Interviewer: The target is a UspA-like universal stress protein from Mycobacteriaceae: MTTTTLTATTLTATTPTGPVVVGVDGSTSAEYAALWAAKEAVVRNAVLRLVYAADEDDTDINQTMAEARTALHRAWEAVTDTGAEVKLESEILFGEPVDCLVAASRGASMLCVGAGEGRGATSAALAKRAAGPVAVIRRRTPEPLSLRKWIVVVLDETDSALDALRAAMREAGLRDAPVLVLESWSHGRHTDTANTARHPVRTVLEEYLTGPGASVDVQLSTLPMPTHLLHLLHQCVSIDQLLVVAADHHALVEELTSPRAREILRGTDCSLLFTR

The starting design is a 94-residue minibinder: MDEEEIMEILEKALKKLEKAIEKLKKSGSNKGAIKIIRKFQDLAIILRIVGILIQEIEDDDDDDEDNEVLMELLKKEAEKLIKKAIKLIKKLKK

This is the structural model for those sequences.
Amino acid sequence: MTTTTLTATTLTATTPTGPVVVGVDGSTSAEYAALWAAKEAVVRNAVLRLVYAADEDDTDINQTMAEARTALHRAWEAVTDTGAEVKLESEILFGEPVDCLVAASRGASMLCVGAGEGRGATSAALAKRAAGPVAVIRRRTPEPLSLRKWIVVVLDETDSALDALRAAMREAGLRDAPVLVLESWSHGRHTDTANTARHPVRTVLEEYLTGPGASVDVQLSTLPMPTHLLHLLHQCVSIDQLLVVAADHHALVEELTSPRAREILRGTDCSLLFTR
Amino acid sequence: MDEEEIMEILEKALKKLEKAIEKLKKSGSNKGAIKIIRKFQDLAIILRIVGILIQEIEDDDDDDEDNEVLMELLKKEAEKLIKKAIKLIKKLKK
């Protein structure tokens, strides 16, 4: 268990920037997700693409198109009203909403959806099926209540957890945010000793420290994984959290997208990022 | 060290943070001071989380050896963070 301040170069491994894609359905939660995604697109220097999934089972195509245009217009206006300097695109896709959003996730740097009531099944399916990272955005208000933004990442010993840590470090650098690493506790293994050379956090640190280029000050702290993760997140309601988890951590993904998780996290600003 | 001592340390650190922020808001902004305030806020958040983890162990009915080791590590981390917070408060007084 350690608290460490890091200086890292976060820009040398960036790929060509694909769009940040947002699922829009006319709900307030989707609108807030679009506002969150706009800020993400700005820091990534990426296009923000608003996507409405029009269900083919509707019998009145004219009404469906009117609803799609209204939802897209509301989200578009909400984004432009913030003054964000982002290139906007919109698109209507026809088909099952999960299938449409999975298709839209191809080539995207991130797919964003709102964490509204009844959307847990969609979030779980997207976390399992999307081609790239999926963010499930939970915001109580369009703007946070003067909250410090934190990146929280869950780390186990798998290669996928290491990729999640790399993604967390990227997000932290882009947003000038500290990182909290939650590690699975093993008996006697969370010491400050140098004999932890194989510690996954040290592997990512060494990659950043050996890279050329400009440095980014990233504060990183490592603590043991809590017994009750959801309750920890709820008790930290004063923090604007982005919880980063590897999408193939299936048990944790199921827990975080469950109805119980939605109930516990209601009233927080705790968003989820599932990484690949 | 018992749970009340740890919570008292955490409360003292948070109280000092609130006072430091209020003082700097009244004196006008200074980029160096704002950076120190942010570090202090981040330390306070980590201290709160350490306190939550300690409480989970204290609430656990199983007083096994693993919990004793984890408790010692968390208490040492809390002491280290409090020392850092005090150091930052001294920098703010300059």

How does it sit?

Designer: Its second helix lays Ile45, Ile46, Ile49 and Leu53 across a hydrophobic target surface that includes Trp150, Leu223 and Leu232. Its third helix reaches the target's Trp185 and Pro224. These structures and all binding effects are model predictions, so experiments might show otherwise.

Interviewer: The first mutant of the binder has glycine in place of Arg38, lysine in place of Asp42 and aspartate in place of Glu77. What did those residues touch?

Designer: Arg38 sat near the target's like-charged Arg148, Asp42 formed a salt bridge with that arginine, and Glu77 hydrogen-bonded to the target's Thr3. Computed binding goes down sharply, and no reliable placement emerges. Turning the salt bridge into a repulsion is one plausible cause.

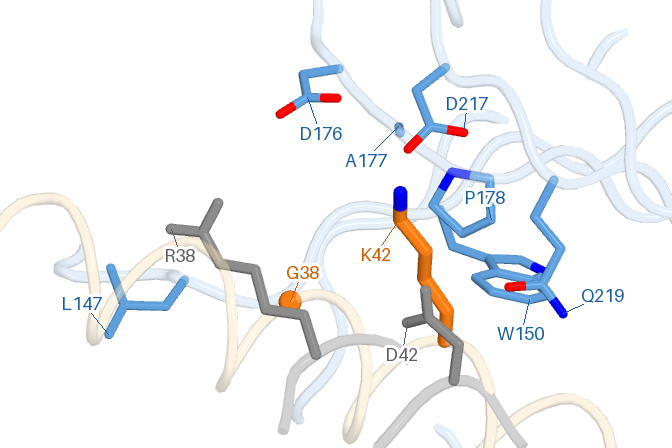
Lysine in place of Asp42 and glycine in place of Arg38 near the target's Trp150 and Asp176, with old side chains gray, new ones orange and target residues blue. The close-ups each come from a single predicted structure, whose polar contacts are dashed; only those that persist from model to model count as bonds in the text.

Interviewer: What about leucine in place of both Arg48 and Val50?

Designer: Arg48 grazed the target's Ser238, and Val50 rested on its Leu223. Predicted affinity falls. Leu48 finds no lasting partner, while Leu50 keeps the Leu223 contact and the binder shifts, perhaps because there is little room for extra bulk.

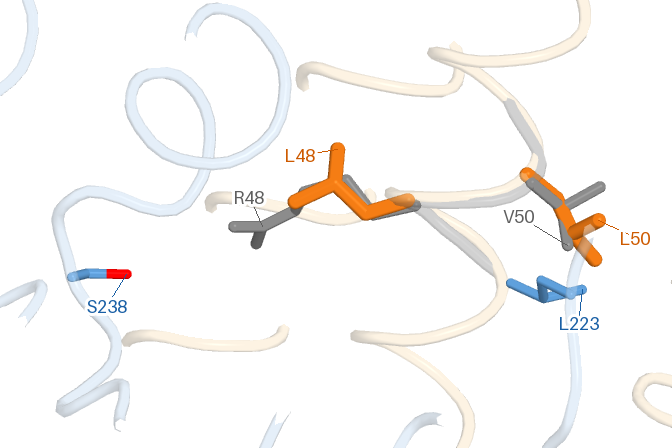
Leucine in place of Val50 and Arg48, with the target's Leu223 and Ser238.

Interviewer: And methionine in place of Arg48 and Ile52, with isoleucine in place of Leu81?

Designer: Of these, only Ile52 made substantial contact, with the target's Leu232 and Gln235. Predicted affinity is about level. The binder shifts, Met52 meets the target's Gln235 and Cys236, and the other new residues stay disengaged. These positions seem tolerant.

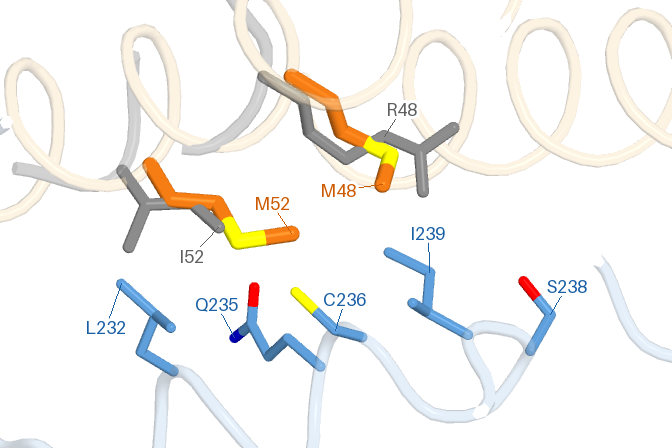
Methionine in place of Ile52 and Arg48, near the target's Leu232, Gln235 and Cys236.

Interviewer: Take tryptophan in place of Asp42, valine in place of Leu73 and asparagine in place of Glu77.

Designer: Besides its salt bridge, Asp42 lay against the target's Trp150 and Pro178. Leu73 brushed the target's Trp185, and Glu77 bonded to its Thr3. This is a poorer predicted binder. Trp42 spreads as far as the target's Leu180 and Ser221, but the salt bridge and the Thr3 bond vanish, and the binder's Ile46 slips off Trp150. Broader coverage apparently cannot repay those losses.

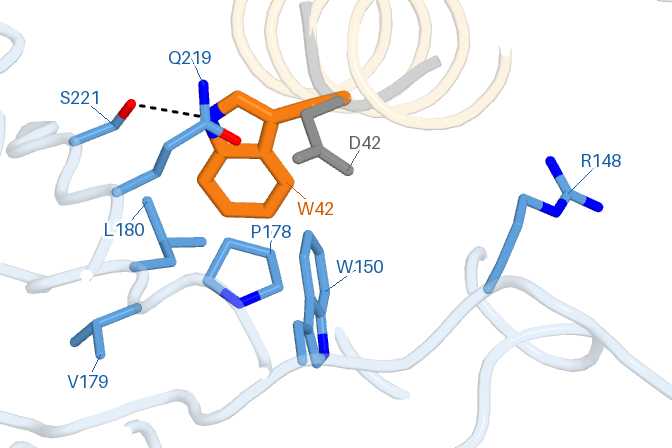
Tryptophan in place of Asp42, among the target's Arg148, Trp150, Pro178 and Leu180.

Interviewer: What happens with asparagine in place of Ile49 and aspartate in place of Glu77?

Designer: Ile49 nestled among the target's Leu223, Leu232 and Cys236, while Glu77 reached its Thr3. The modelled interface deteriorates badly, leaving the binder's position uncertain. Burying a polar amide among hydrophobic residues is probably costly, though Asp77 appears in both collapses so far and may contribute.

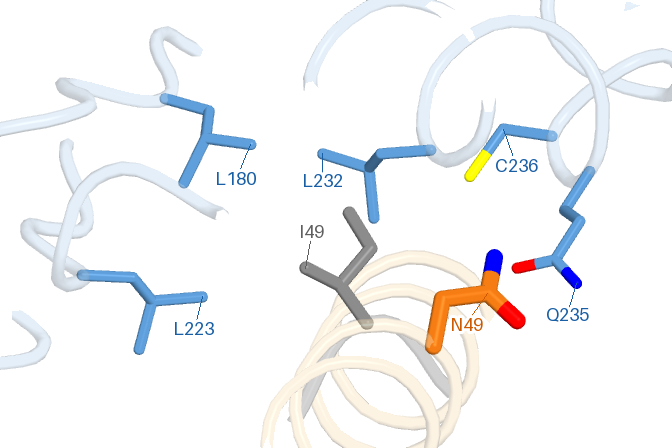
Asparagine in place of Ile49, overlaid on the reference pose beside the target's Leu223, Leu232 and Cys236.

Interviewer: How about leucine in place of Asp42, glutamine in place of Leu53 and tyrosine in place of Asp66?

Designer: Asp42 paired with the target's Arg148, Leu53 covered its Leu223 and Pro226, and Asp66 hydrogen-bonded to its His187. Predicted affinity decreases steeply. Gln53 bonds to the target's Pro224 backbone but leaves Leu223, Leu42 cannot form a salt bridge, and Tyr66 only skims the target's Trp185. Losing both charge pairing and hydrophobic cover probably hurts.

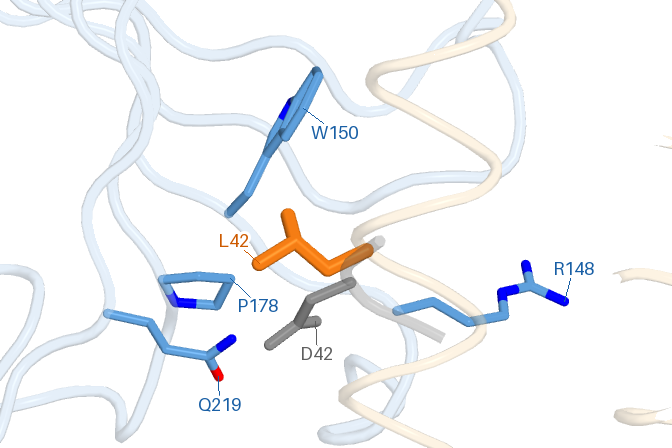
Leucine in place of Asp42, with the target's Arg148, Trp150 and Pro178.

Interviewer: Consider glutamate in place of Gln41 and isoleucine in place of Glu56.

Designer: Gln41 had no regular partner. Glu56 lay by the target's Pro226 and hydrogen-bonded to the backbone of its Thr227 and His228. Predicted affinity rises, and this mutant becomes the reference. Glu41 stays free, while Ile56 settles against the target's Thr227, His231, Leu232 and Gln235. The binder shifts, bringing its Leu53 onto Leu232 too. That target helix seems to suit a nonpolar partner, although the mutations are not tested separately.

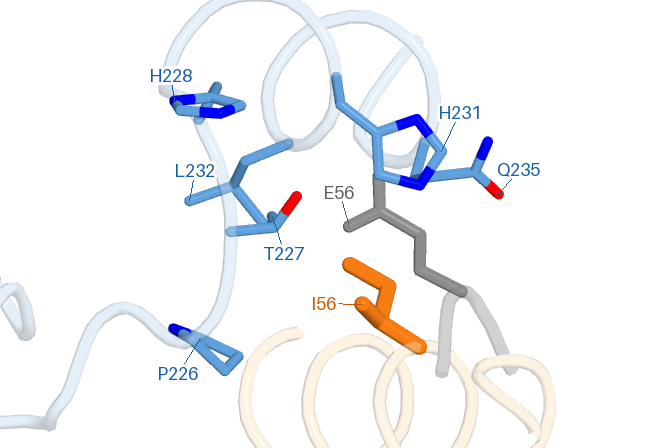
Isoleucine in place of Glu56, with the target's Thr227, His231, Leu232 and Gln235.

Interviewer: From there, what of methionine in place of Ile46 and Leu70, with serine in place of Ile52?

Designer: On the target, Ile46 touched Trp150, Leu180 and Leu223, Ile52 touched Gln235 and Cys236, and Leu70 touched Trp185, Pro224 and Pro226. Computed binding hardly moves, so the reference stays. The flexible methionines preserve most of those contacts, and Ser52 retains Cys236, suggesting that position 52 needs little bulk.

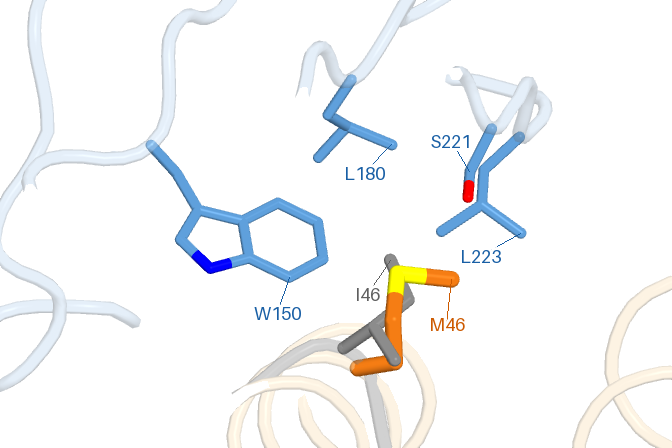
Methionine in place of Ile46, with the target's Trp150, Leu180, Ser221 and Leu223.

Interviewer: And tryptophan in place of Ile46, with methionine in place of Leu53?

Designer: Ile46 sat beside the target's Trp150, and Leu53 spanned its Leu223, Pro226 and Leu232. This is a much poorer predicted binder. Both replacements keep their partners, and Trp46 even hydrogen-bonds to the target's Ser221, but the binder's Asp42 loses Trp150 and its Leu74 loses Pro224. The large ring may crowd the site, though the contacts hardly explain so big a drop.

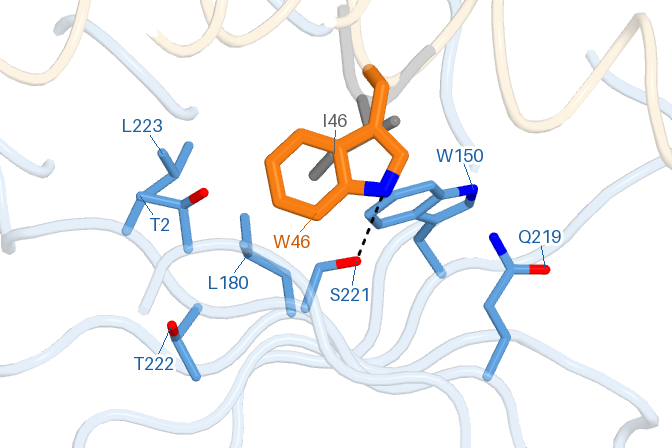
Tryptophan in place of Ile46, with the target's Trp150, Leu180, Ser221 and Leu223.

Interviewer: Now proline in place of Arg38, glutamate in place of Asp42 and glycine in place of Ile57.

Designer: In this reference, Arg38 leaned on the target's Arg148 and formed a salt bridge with its Asp176. Asp42 paired with Arg148, and Ile57 met the target's Pro226. Computed binding goes down. Pro38 disengages, Gly57 scarcely reaches Pro226, and Glu42 keeps the charge but not the salt bridge. Proline and glycine may also destabilize the helix.

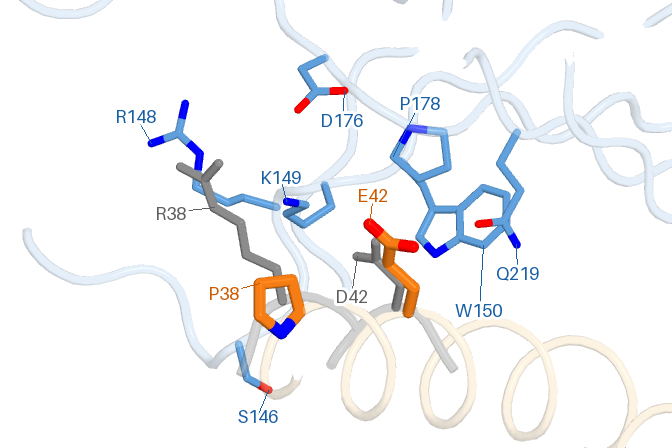
Glutamate in place of Asp42 and proline in place of Arg38, near the target's Arg148, Trp150 and Asp176.

Interviewer: What does serine in place of Arg38 do, alongside phenylalanine in place of Leu73?

Designer: Arg38 contacted the target's Arg148 and Asp176, and Leu73 rested on its Trp185. Predicted affinity decreases. Ser38 hydrogen-bonds to Arg148 but loses Asp176, and Phe73 trades Trp185 for the target's Pro224. Either exchange could be responsible.

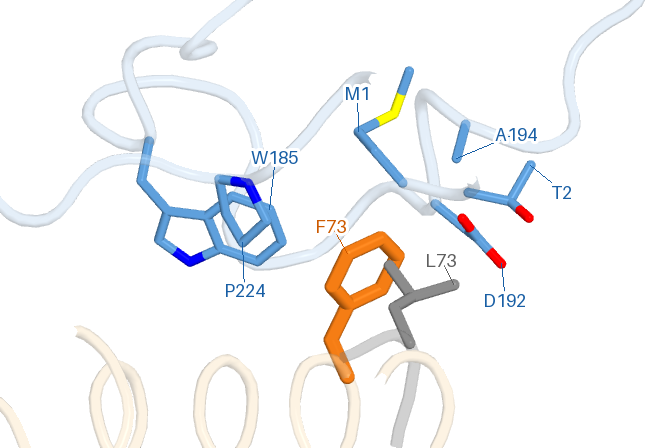
Phenylalanine in place of Leu73, with the target's Trp185 and Pro224.

Interviewer: Suppose we have isoleucine in place of Arg38, leucine in place of Ile46 and phenylalanine in place of Asp62.

Designer: Arg38 had those same partners, Ile46 met the target's Trp150, Leu180 and Leu223, and Asp62 sat in a loop with no stable contact. The modelled interface improves, making this the reference. Ile38 lies against the target's Leu147 and Arg148, Leu46 meets its Trp150 and Ser221, and Phe62 stays free. The binder's Glu41 now bonds to the Leu147 backbone. Isoleucine plausibly removes charge repulsion while supplying nonpolar contact that glycine, proline and serine did not, but the credit cannot be divided.

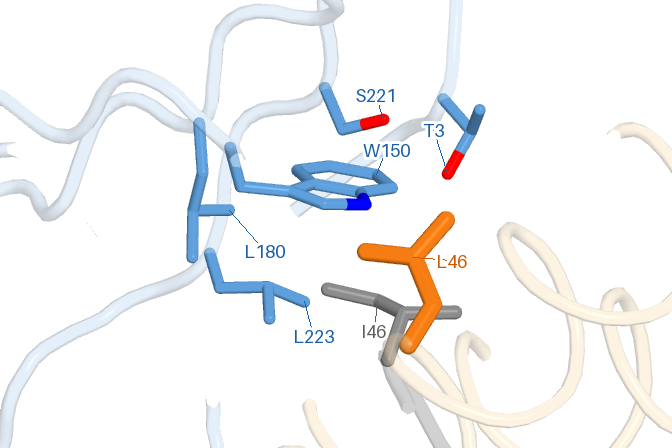
Leucine in place of Ile46, with the target's Trp150, Leu180, Ser221 and Leu223.

Interviewer: What about alanine in place of Val50 and Ile52, with glycine in place of Asp61?

Designer: Val50 touched the target's Leu223, Ile52 met its Gln235 and Cys236, and Asp61 had no persistent partner. Computed binding goes up, and the reference takes these mutations. Ala50 still reaches Leu223, Ala52 makes only glancing contact, and Gly61 remains unengaged. The binder's Ile49 gains the target's Leu232, and its Leu53 gains Met225. Small, helix-friendly side chains may let their neighbours seat better, which fits the earlier setback with leucine at 50.

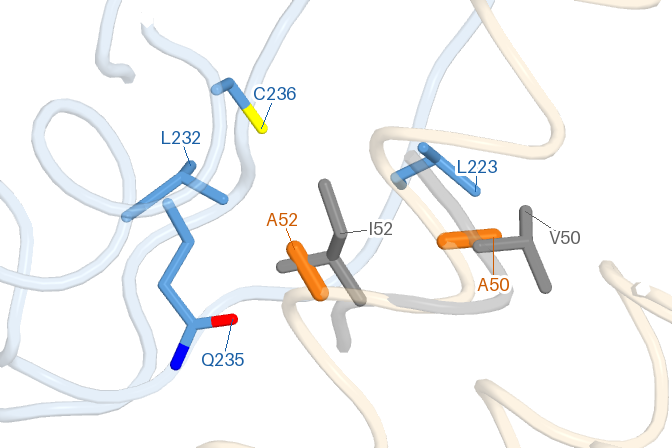
Alanine in place of Ile52 and Val50, with the target's Leu223, Leu232, Gln235 and Cys236.

Interviewer: And arginine in place of Ile34, with leucine in place of Glu77?

Designer: Ile34 brushed the target's Leu147, and Glu77 lay against its Leu223. Predicted affinity falls. Arg34 remains marginal, and Leu77 keeps Leu223 while adding the target's Thr2. The binder's Ile49 loses Leu232, which may matter, but the cause is unclear.

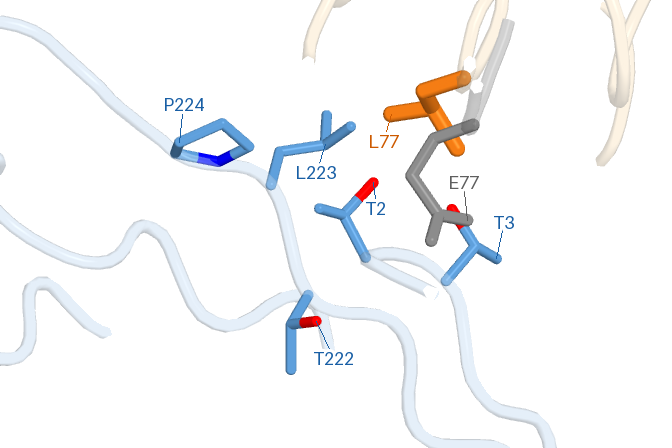
Leucine in place of Glu77, with the target's Thr2, Thr3 and Leu223.

Interviewer: How does arginine in place of Glu41 fare, with valine in place of Ile56?

Designer: Glu41 touched the target's Ser146 and bonded to its Leu147 backbone, while Ile56 met its His228, His231 and Leu232. The modelled interface deteriorates greatly. Arg41 presses against the target's like-charged Arg148, and the binder's Ile37 and Ile38 lose Leu147. Val56 keeps His231 and Leu232 but swaps His228 for Pro226. Repulsion is a likely culprit, possibly compounded by the shorter valine.

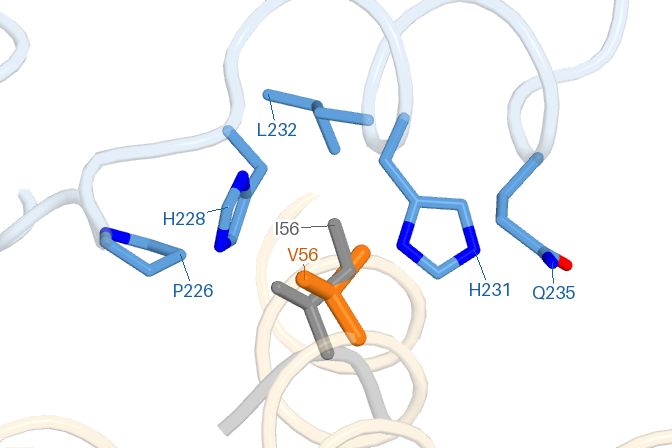
Valine in place of Ile56, with the target's Pro226, His228, His231 and Leu232.

Interviewer: What about glutamate in place of both Asp59 and Asp66?

Designer: Asp59 had no consistent partner, and Asp66 grazed the target's Gly188. Predicted affinity is essentially unchanged, so neither is kept. Glu59 skims the target's His231 and Gln235, and Glu66 hydrogen-bonds to its His199. Such peripheral polar contacts probably gain little over contact with water.

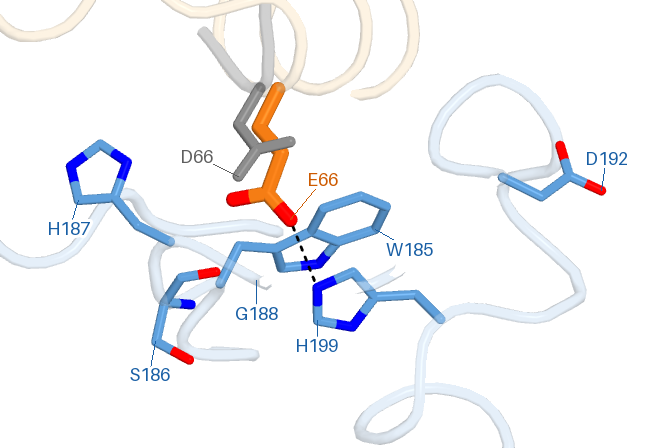
Glutamate in place of Asp66, near the target's Gly188 and His199.

Interviewer: Which design is best overall?

Designer: The reference carrying Ile38, Glu41, Leu46, Ala50, Ala52, Ile56, Gly61 and Phe62. It is a far better predicted binder than the start, with a confidently modelled interface. Its sequence is: MDEEEIMEILEKALKKLEKAIEKLKKSGSNKGAIKIIIKFEDLAILLRIAGALIQIIEDDGFDDEDNEVLMELLKKEAEKLIKKAIKLIKKLKK

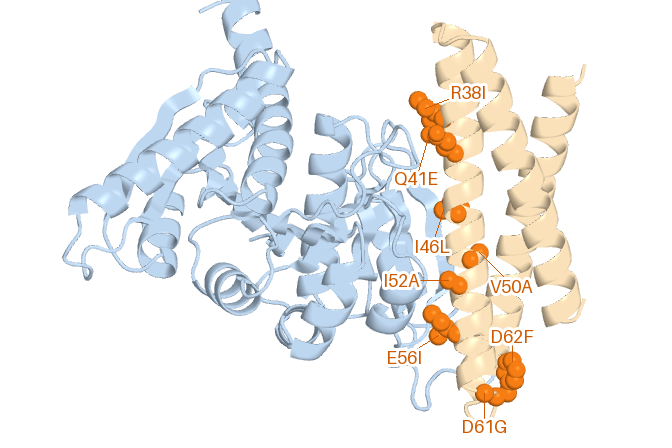
The whole final complex, with the target pale blue, the binder pale orange and side chains that differ from the start as orange spheres.

Interviewer: So what does this target want from a binder?

Designer: The predictions favor an aliphatic stripe along the binder's second helix. Ile45 and Leu46 cover the target's Trp150, Ile49 and Leu53 span its Leu223 and Leu232, and Ile56 meets its His231 and Leu232. Small alanines at 50 and 52 flank that stripe.

Around the target's Leu147 and Arg148, they favor nonpolar Ile38, acidic Glu41 and the salt-bridging Asp42, whose replacements all came in poorer predicted binders. On the third helix, the binder's Val69, Leu70 and Leu73 cover the target's Trp185, Leu74 meets its Pro224, and Glu77 seems best left alone.

Since the mutations came in groups, the warnings are inferences: avoid positive charge facing the target's Arg148, polar residues at binder positions 49 and 53, large rings at 42 and 46, and proline or glycine within the binding helix.